The ribosome hibernation promoting factor from Burkholderiales poses a mixed chemical problem. The site considered here combines a helical surface, where charged side chains lie among nonpolar ones, with a β-strand near the N-terminus. A binder has to cover the nonpolar groups while compensating the polar ones for the water it displaces.

Target sequence, possibly one domain of the protein: MNLKISGHHLELTPSLREFVVNKLERVLRHFDQLIGAEVILSVDKTKEKTGRQIASITVYLKGKEIFVEKCDENMYAAIDKLIDMLDRKVMQYKDKVQDHGREALKHQQPPEAEPLQ

Starting nanobody: QVQLQESGGGLVQPGGSLRLSCAASGSIFKILSMGWYRQTPGNQRELVATIWSSGIIDYADSLKGRFTISRENAENTVYLQMNSLKPEDTAIYYCKYAILLTDGYLRDYWGQGTQVTVSS

Predicted complex (target, then binder):
Amino acid sequence: MNLKISGHHLELTPSLREFVVNKLERVLRHFDQLIGAEVILSVDKTKEKTGRQIASITVYLKGKEIFVEKCDENMYAAIDKLIDMLDRKVMQYKDKVQDHGREALKHQQPPEAEPLQ
Amino acid sequence: QVQLQESGGGLVQPGGSLRLSCAASGSIFKILSMGWYRQTPGNQRELVATIWSSGIIDYADSLKGRFTISRENAENTVYLQMNSLKPEDTAIYYCKYAILLTDGYLRDYWGQGTQVTVSS
Repeated sequence: MNLKISGHHLELTPSLREFVVNKLERVLRHFDQLIGAEVILSVDKTKEKTGRQIASITVYLKGKEIFVEKCDENMYAAIDKLIDMLDRKVMQYKDKVQDHGREALKHQQPPEAEPLQ
Repeated sequence: QVQLQESGGGLVQPGGSLRLSCAASGSIFKILSMGWYRQTPGNQRELVATIWSSGIIDYADSLKGRFTISRENAENTVYLQMNSLKPEDTAIYYCKYAILLTDGYLRDYWGQGTQVTVSS
């Protein structure tokens, strides 16, 4: 796994880097299919105060990318929202992969029929 | 950069014990996880145990109770105590670290592997 943390228009302090990684621990513990990711922390002064602190992540999975972006007036809050949504989307992807394996059985589930081949 | 130094493997009789160790050195800002994997010929590496920065420990279900992971944070060292060893535990054991570097990258690092052989 290879993950990059970048700052755009803000100082990417050691505290911010550590906070991002600590929050990602939850996602990384239960999802081992992550190939790589890029986290971007940014400030957009043209936005209202409540949306100026922006956290985004692009996660690279086998055959798919997941993009999540959240904003807040506080960067740590934006990161918290980001990780919560990322965890949800990763779990949705994980469920879809399992359901893909079940699609062959699903064609026969209503009568609980045996697979033909 | 980052270097991993593994030790503690070898030949042991069934029912015996071994203690593996793995120390990390280099340009480390934070260690997110330390752990052990094992691999037999023709198979993928399988998780043995991981200890996370938070202190949460994950074990492979089949190994829980016989193997204990621990760490020494001051020396960036992880240990695997293996008790009641069986011939099925024969494998190459790899340590793995997930490390946040001072340049802002989080990467996986693997040891060279150490052979554990359980044979009567």

Every structure and binding effect described here is predicted by computation, not measured. Numbering is sequential along each chain, not by an antibody scheme. Changed residues belong to the nanobody, and their contact partners to the target. Each design is made from and compared with the running best, initially the starting nanobody.

## Design 1: F29A, D58E, L106D

The changes span all three binding loops. Phe29 in CDR1 rests on Pro14, Asp58 in CDR2 forms a salt bridge with Arg29, and Leu106 in CDR3 packs against Met1 and Leu3 while hydrogen bonding to the Leu3 backbone. Predicted binding is much weaker, and no reliable pose emerges. A carboxylate among nonpolar residues at 106 is a plausible cause, though the three effects cannot be separated.

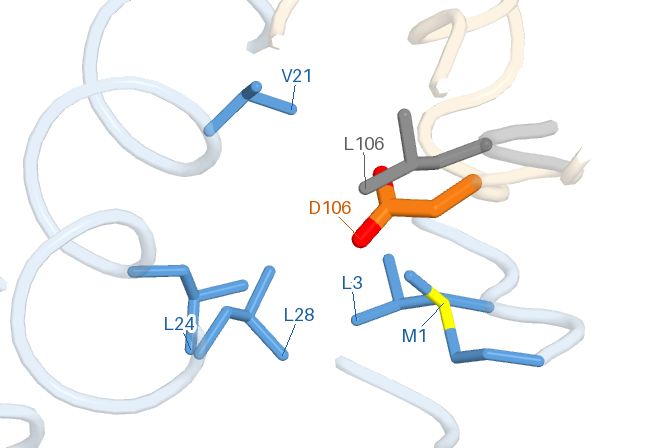
L106D laid onto the earlier pose near target Met1, Leu3 and Val21, with the old side chain gray, the new one orange and target residues blue. Throughout, dashed lines are the polar contacts of just the one model drawn; only those that persist from model to model count as bonds in the text.

## Design 2: L106Y

Here only Leu106, the neighbor of Met1 and Leu3, is replaced. The change is computed to be strongly unfavorable, and the nanobody cannot be placed with confidence. Tyrosine's rigid ring and hydroxyl probably fit poorly in a space that accommodates leucine.

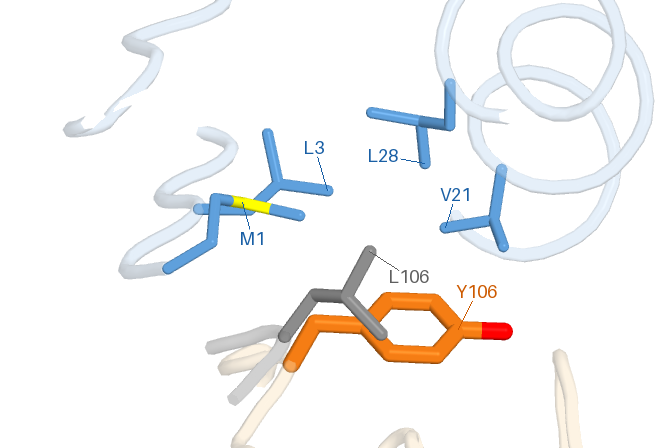
L106Y with target Met1, Leu3, Val21 and Leu28.

## Design 3: W52F, Y105I, D108T

Trp52 in CDR2 lies against Glu25, Leu28 and Arg29. In CDR3, Tyr105 covers Lys4, and Asp108 both packs on Met1 and hydrogen bonds to its backbone. With all three replaced, predicted binding is far weaker and the pose is uncertain. A smaller ring at 52 or the lost carboxylate at 108 could be responsible.

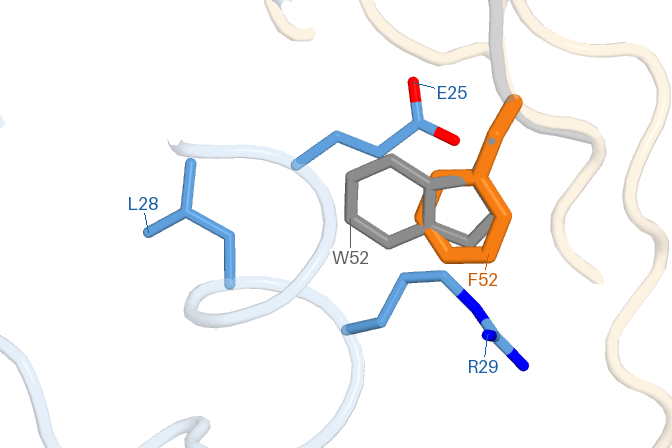
W52F laid onto the earlier pose beside target Glu25, Leu28 and Arg29.

## Design 4: K30R

Lys30 in CDR1 packs and forms a salt bridge with Glu18, and hydrogen bonds to Asn22. Arginine, despite preserving the charge, is computed to be highly unfavorable. It makes the same contacts, while the nanobody's Arg107 loses a hydrogen bond to Asn2. These contacts do not explain so large an effect.

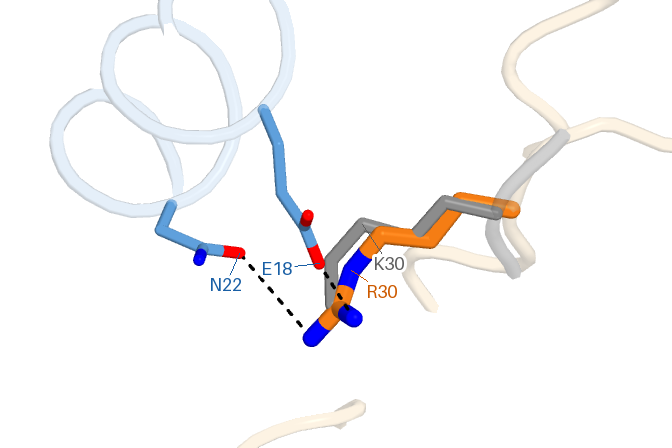
K30R with target Glu18 and Asn22.

## Design 5: G104N, L106Y, D108E

Gly104, Leu106 and Asp108 pair their backbones with Ile5, Leu3 and Met1 respectively, joining CDR3 to the target's strand. Replacing them together gives much weaker predicted binding and no dependable pose. L106Y had that effect alone, so little can be inferred about the other changes.

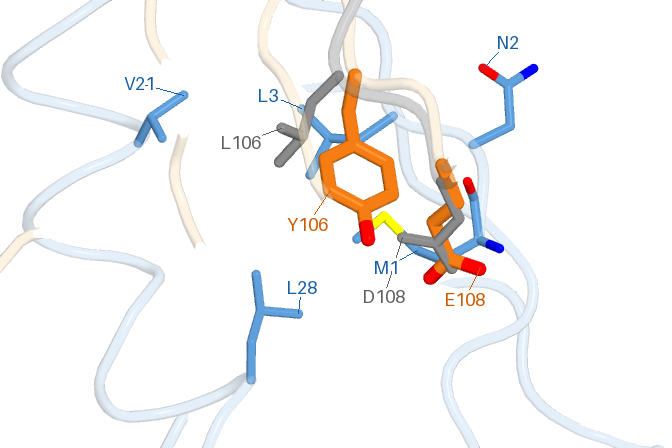
L106Y and D108E laid onto the earlier pose near target Met1, Asn2 and Leu3.

## Design 6: G104N

Gly104, which meets Ile5 through its backbone, is now changed alone. Predicted binding is stronger, and this design becomes the running best. Asn104 keeps the backbone bond, packs on Ile5 and hydrogen bonds to Arg17. The nanobody's Phe29, Lys30 and Leu100 also gain packing on Arg17, Val21 and Ile5 respectively. A small neutral amide seems well suited to bridging strand and helix beside a positive charge.

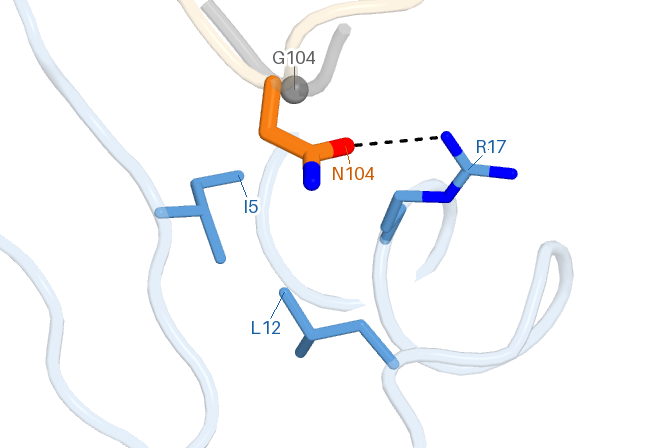
G104N with target Ile5, Leu12 and Arg17.

## Design 7: T102P

Thr102 in CDR3 only grazes Arg17. With proline, predicted binding is essentially unchanged, and the change is set aside. The backbone of Pro102 bonds to Arg17 and the nanobody's Ser53 bonds to Glu25, but Leu100 loses its packing on Ile5. These differences may cancel.

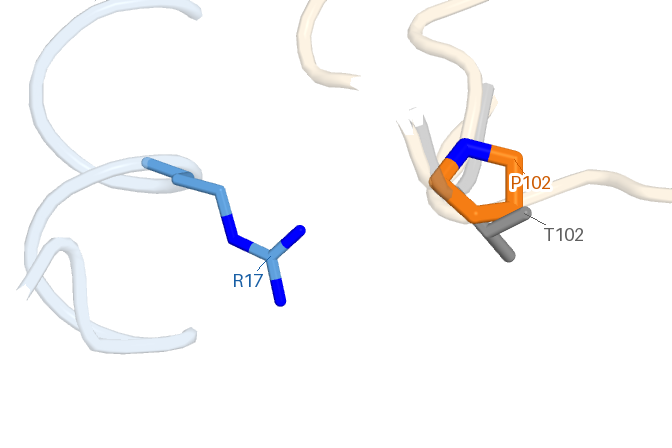
T102P beside target Arg17, with the old binder laid onto the new pose.

## Design 8: L106E

Glutamate replaces Leu106 against Met1 and Leu3. The computed effect is sharply unfavorable, with no trustworthy pose. As with aspartate, the likely cost is stripping water from a charge in nonpolar surroundings.

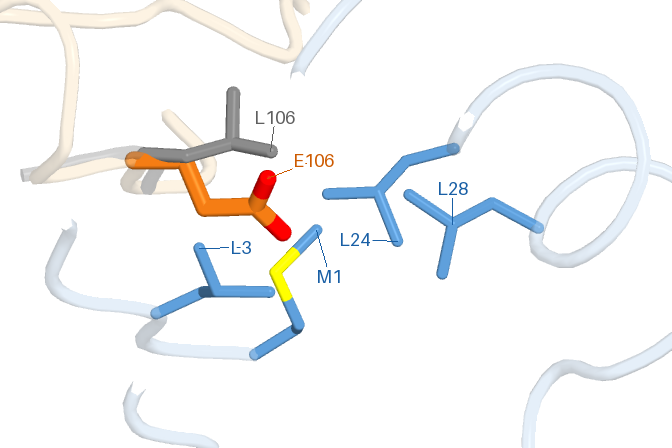
L106E laid onto the earlier pose among target Met1, Leu3, Leu24 and Leu28.

## Design 9: A98I, T102P, Y105W

Within CDR3, Ala98 has no persistent contact, Thr102 brushes Arg17, and Tyr105 lies on Lys4. The combination is computed to be favorable, and all three changes pass into the running best. Ile98 reaches Met1, Pro102 bonds to Arg17 through its backbone, and Trp105 spans Asn2, Leu3 and Lys4. The nanobody's Leu106 trades Met1 for Val21, and Ser53 and Leu100 respond as in design 7. Since T102P alone was neutral, added packing at 98 or 105 is the likelier source of the gain.

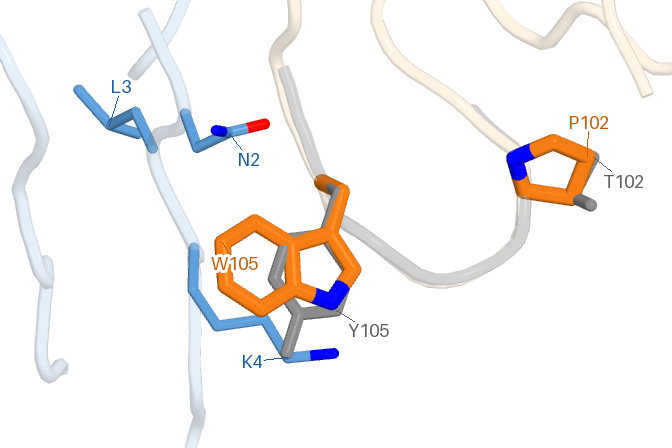
Y105W and T102P, with target Asn2, Leu3 and Lys4.

## Design 10: L32E, L100R, R107H

Leu32 in CDR1 packs on Val21 and Glu25. In CDR3, Leu100 packs on Arg17 and Val21, and Arg107 packs and hydrogen bonds with Asn2. Predicted binding becomes much weaker. The nanobody shifts, leaving Glu32 with almost no contact and Arg100 near the like charge of Arg17, although His107 retains Asn2. Replacing two leucines around Val21 with charges probably disrupts a nonpolar core.

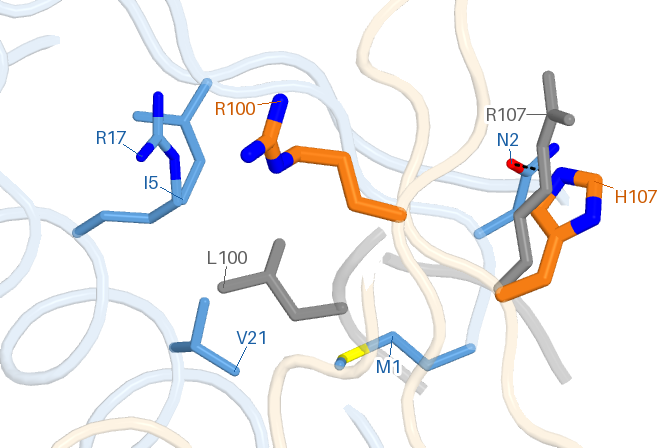
R107H and L100R with target Asn2, Ile5, Arg17 and Val21.

## Design 11: L32F

This change enlarges Leu32, which sits on Val21 and Glu25. Phenylalanine is computed to be very unfavorable. Its ring additionally reaches Leu28, but the nanobody's Lys30 and Leu106 lose Val21, and Ser54 loses its backbone bond to Glu25. The extra bulk appears to lever neighboring residues off the helix.

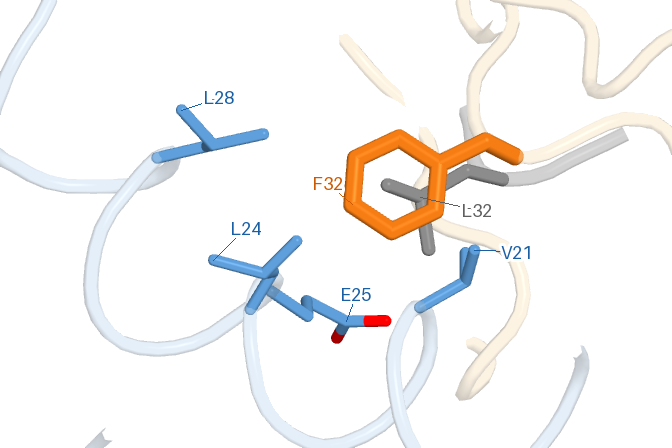
L32F with target Val21, Leu24, Glu25 and Leu28.

## Design 12: F29L, P102S, W105Y

Phe29 now covers Pro14, Arg17 and Glu18, Pro102 bonds to Arg17, and Trp105 spans Asn2 to Lys4. The three changes leave predicted binding about level and are not retained. Leu29 and Ser102 hardly reach Arg17, while Tyr105 keeps Asn2 and Lys4. The nanobody's Asn104 exchanges packing on Ile5 for Leu12, and Asp103 loses a bond to Lys4. The lost contacts seem to contribute little.

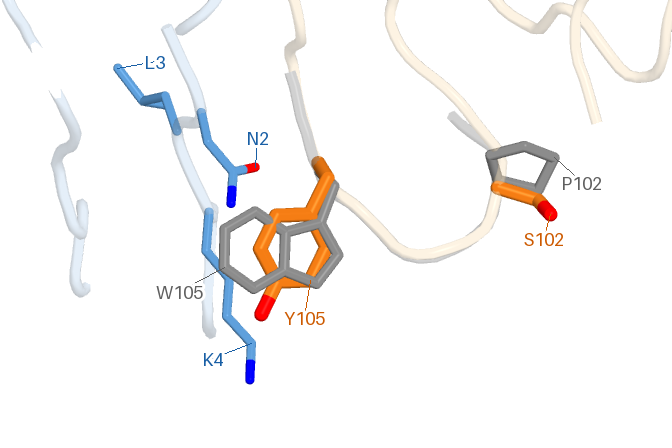
W105Y and P102S, with target Asn2, Leu3 and Lys4.

## Design 13: W105T

Threonine replaces the indole lying across Asn2, Leu3 and Lys4. The change is computed to be roughly neutral, so tryptophan stays. Thr105 makes only marginal contact, and the nanobody's Arg107 loses its bond to Asn2. This tolerance points to Ile98 as a contributor in design 9, although A98I is not tested alone.

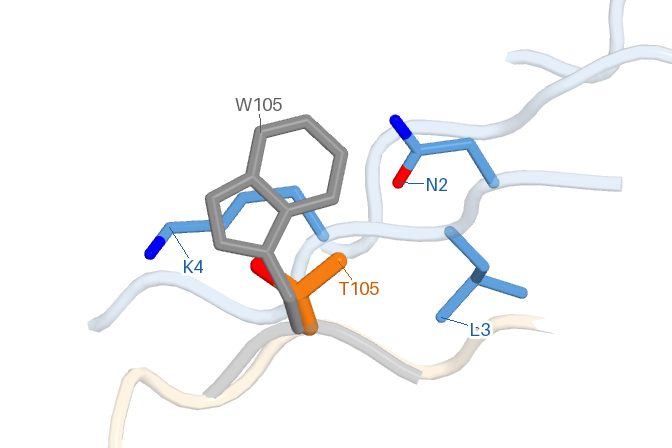
W105T with target Asn2, Leu3 and Lys4.

## Design 14: S53R, I56L, N104R

In CDR2, Ser53 hydrogen bonds to Glu25 and Ile56 packs on Arg29, while Asn104 in CDR3 links Ile5 and Arg17. Together the changes are computed to be strongly unfavorable. Arg53 bonds to Asn22 instead, and Leu56 keeps Arg29. Arg104 retains Ile5 and reaches Leu12, but puts a positive charge beside Arg17. Repulsion there, or the lost bond to Glu25, may explain the result.

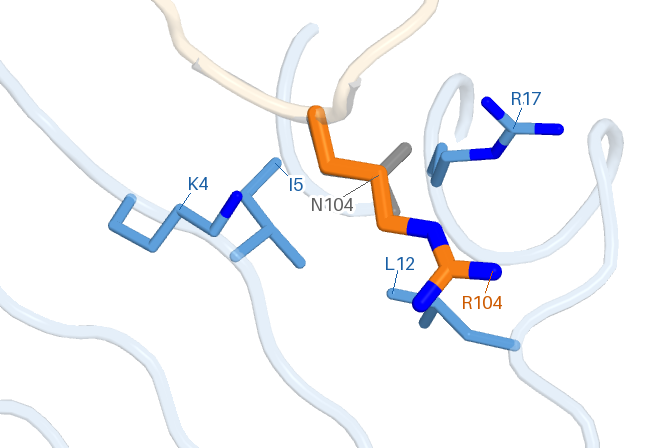
N104R with target Lys4, Ile5, Leu12 and Arg17.

## Design 15: F29W

A larger ring replaces Phe29 over Pro14, Arg17 and Glu18. Predicted binding is comparable, and the running best stands. Trp29 packs on Pro14 and Arg17 and hydrogen bonds to Glu18, a bond that may merely replace one with water.

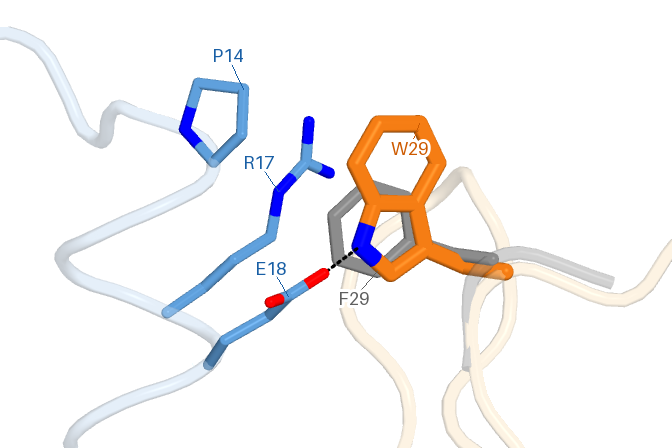
F29W with target Pro14, Arg17 and Glu18.

## Design 16: L32S, L106I, R107L

Leu32 contacts Val21 and Glu25, Leu106 contacts Leu3 and Val21, and Arg107 bonds to Asn2. Predicted binding is far weaker after these changes, and the pose moves. Ser32 scarcely meets Val21, and Leu107 packs on Asn2 without a hydrogen bond. Ile106 keeps its contacts and adds Ile5 and Arg17. The shift resembles that in design 10, which suggests the shared loss of Leu32 as a cause, though both designs also replace Arg107.

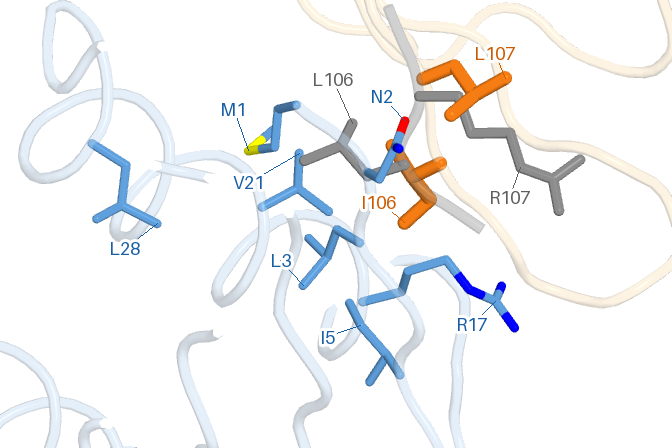
L106I and R107L with target Asn2, Leu3, Ile5 and Val21.

## Design 17: F29Y

This change adds a hydroxyl to Phe29, on Pro14, Arg17 and Glu18. No appreciable difference in binding is predicted, and phenylalanine is kept. Tyr29 gains a hydrogen bond to Glu18 but leaves Pro14. Elsewhere in the nanobody, Asn104 gains Leu12 and Lys30 loses Val21. Position 29 again behaves like a permissive edge of the interface.

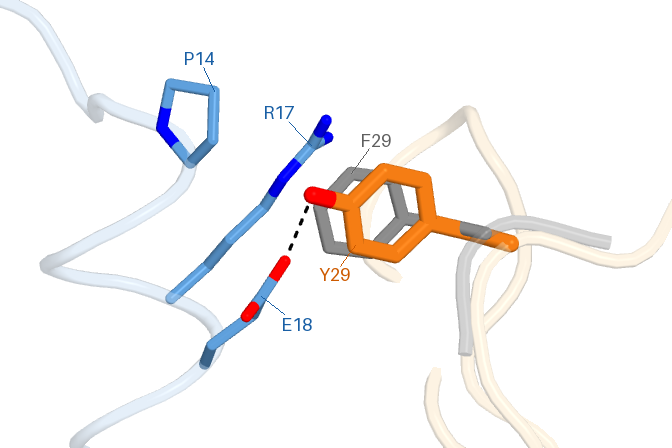
F29Y with target Pro14, Arg17 and Glu18.

## The resulting interface

Design 9 is the best overall, carrying A98I, T102P, G104N and Y105W. Its interface is modelled with confidence, and its predicted binding is much stronger than that of the starting nanobody.

Final nanobody: QVQLQESGGGLVQPGGSLRLSCAASGSIFKILSMGWYRQTPGNQRELVATIWSSGIIDYADSLKGRFTISRENAENTVYLQMNSLKPEDTAIYYCKYIILLPDNWLRDYWGQGTQVTVSS

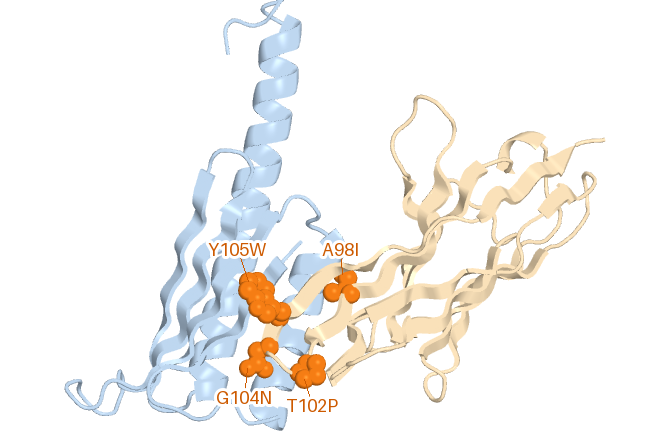
The final complex, with the target pale blue, the nanobody pale orange and side chains that differ from the start as orange spheres.

The predictions favor a binder that pairs the backbone of its residues 104, 106 and 108 with the target's strand, and covers the target's Val21 with leucines at 32, 100 and 106. They favor asparagine at 104, between Ile5 and Arg17, and probably isoleucine at 98, against Met1. Lysine is preferred to arginine at 30. In CDR2, Trp52, Ser53, Ser54, Ile56 and Asp58 supply packing and polar partners for the target's Glu25, Leu28 and Arg29, although none is tested singly. Positions 29, 102 and 105 tolerate several side chains.

The predictions disfavor aromatic bulk at 32 or 106 and an acidic residue at 106. Less certainly, they argue against polar residues at 32 and positive charges at 100 or 104, beside the target's Arg17.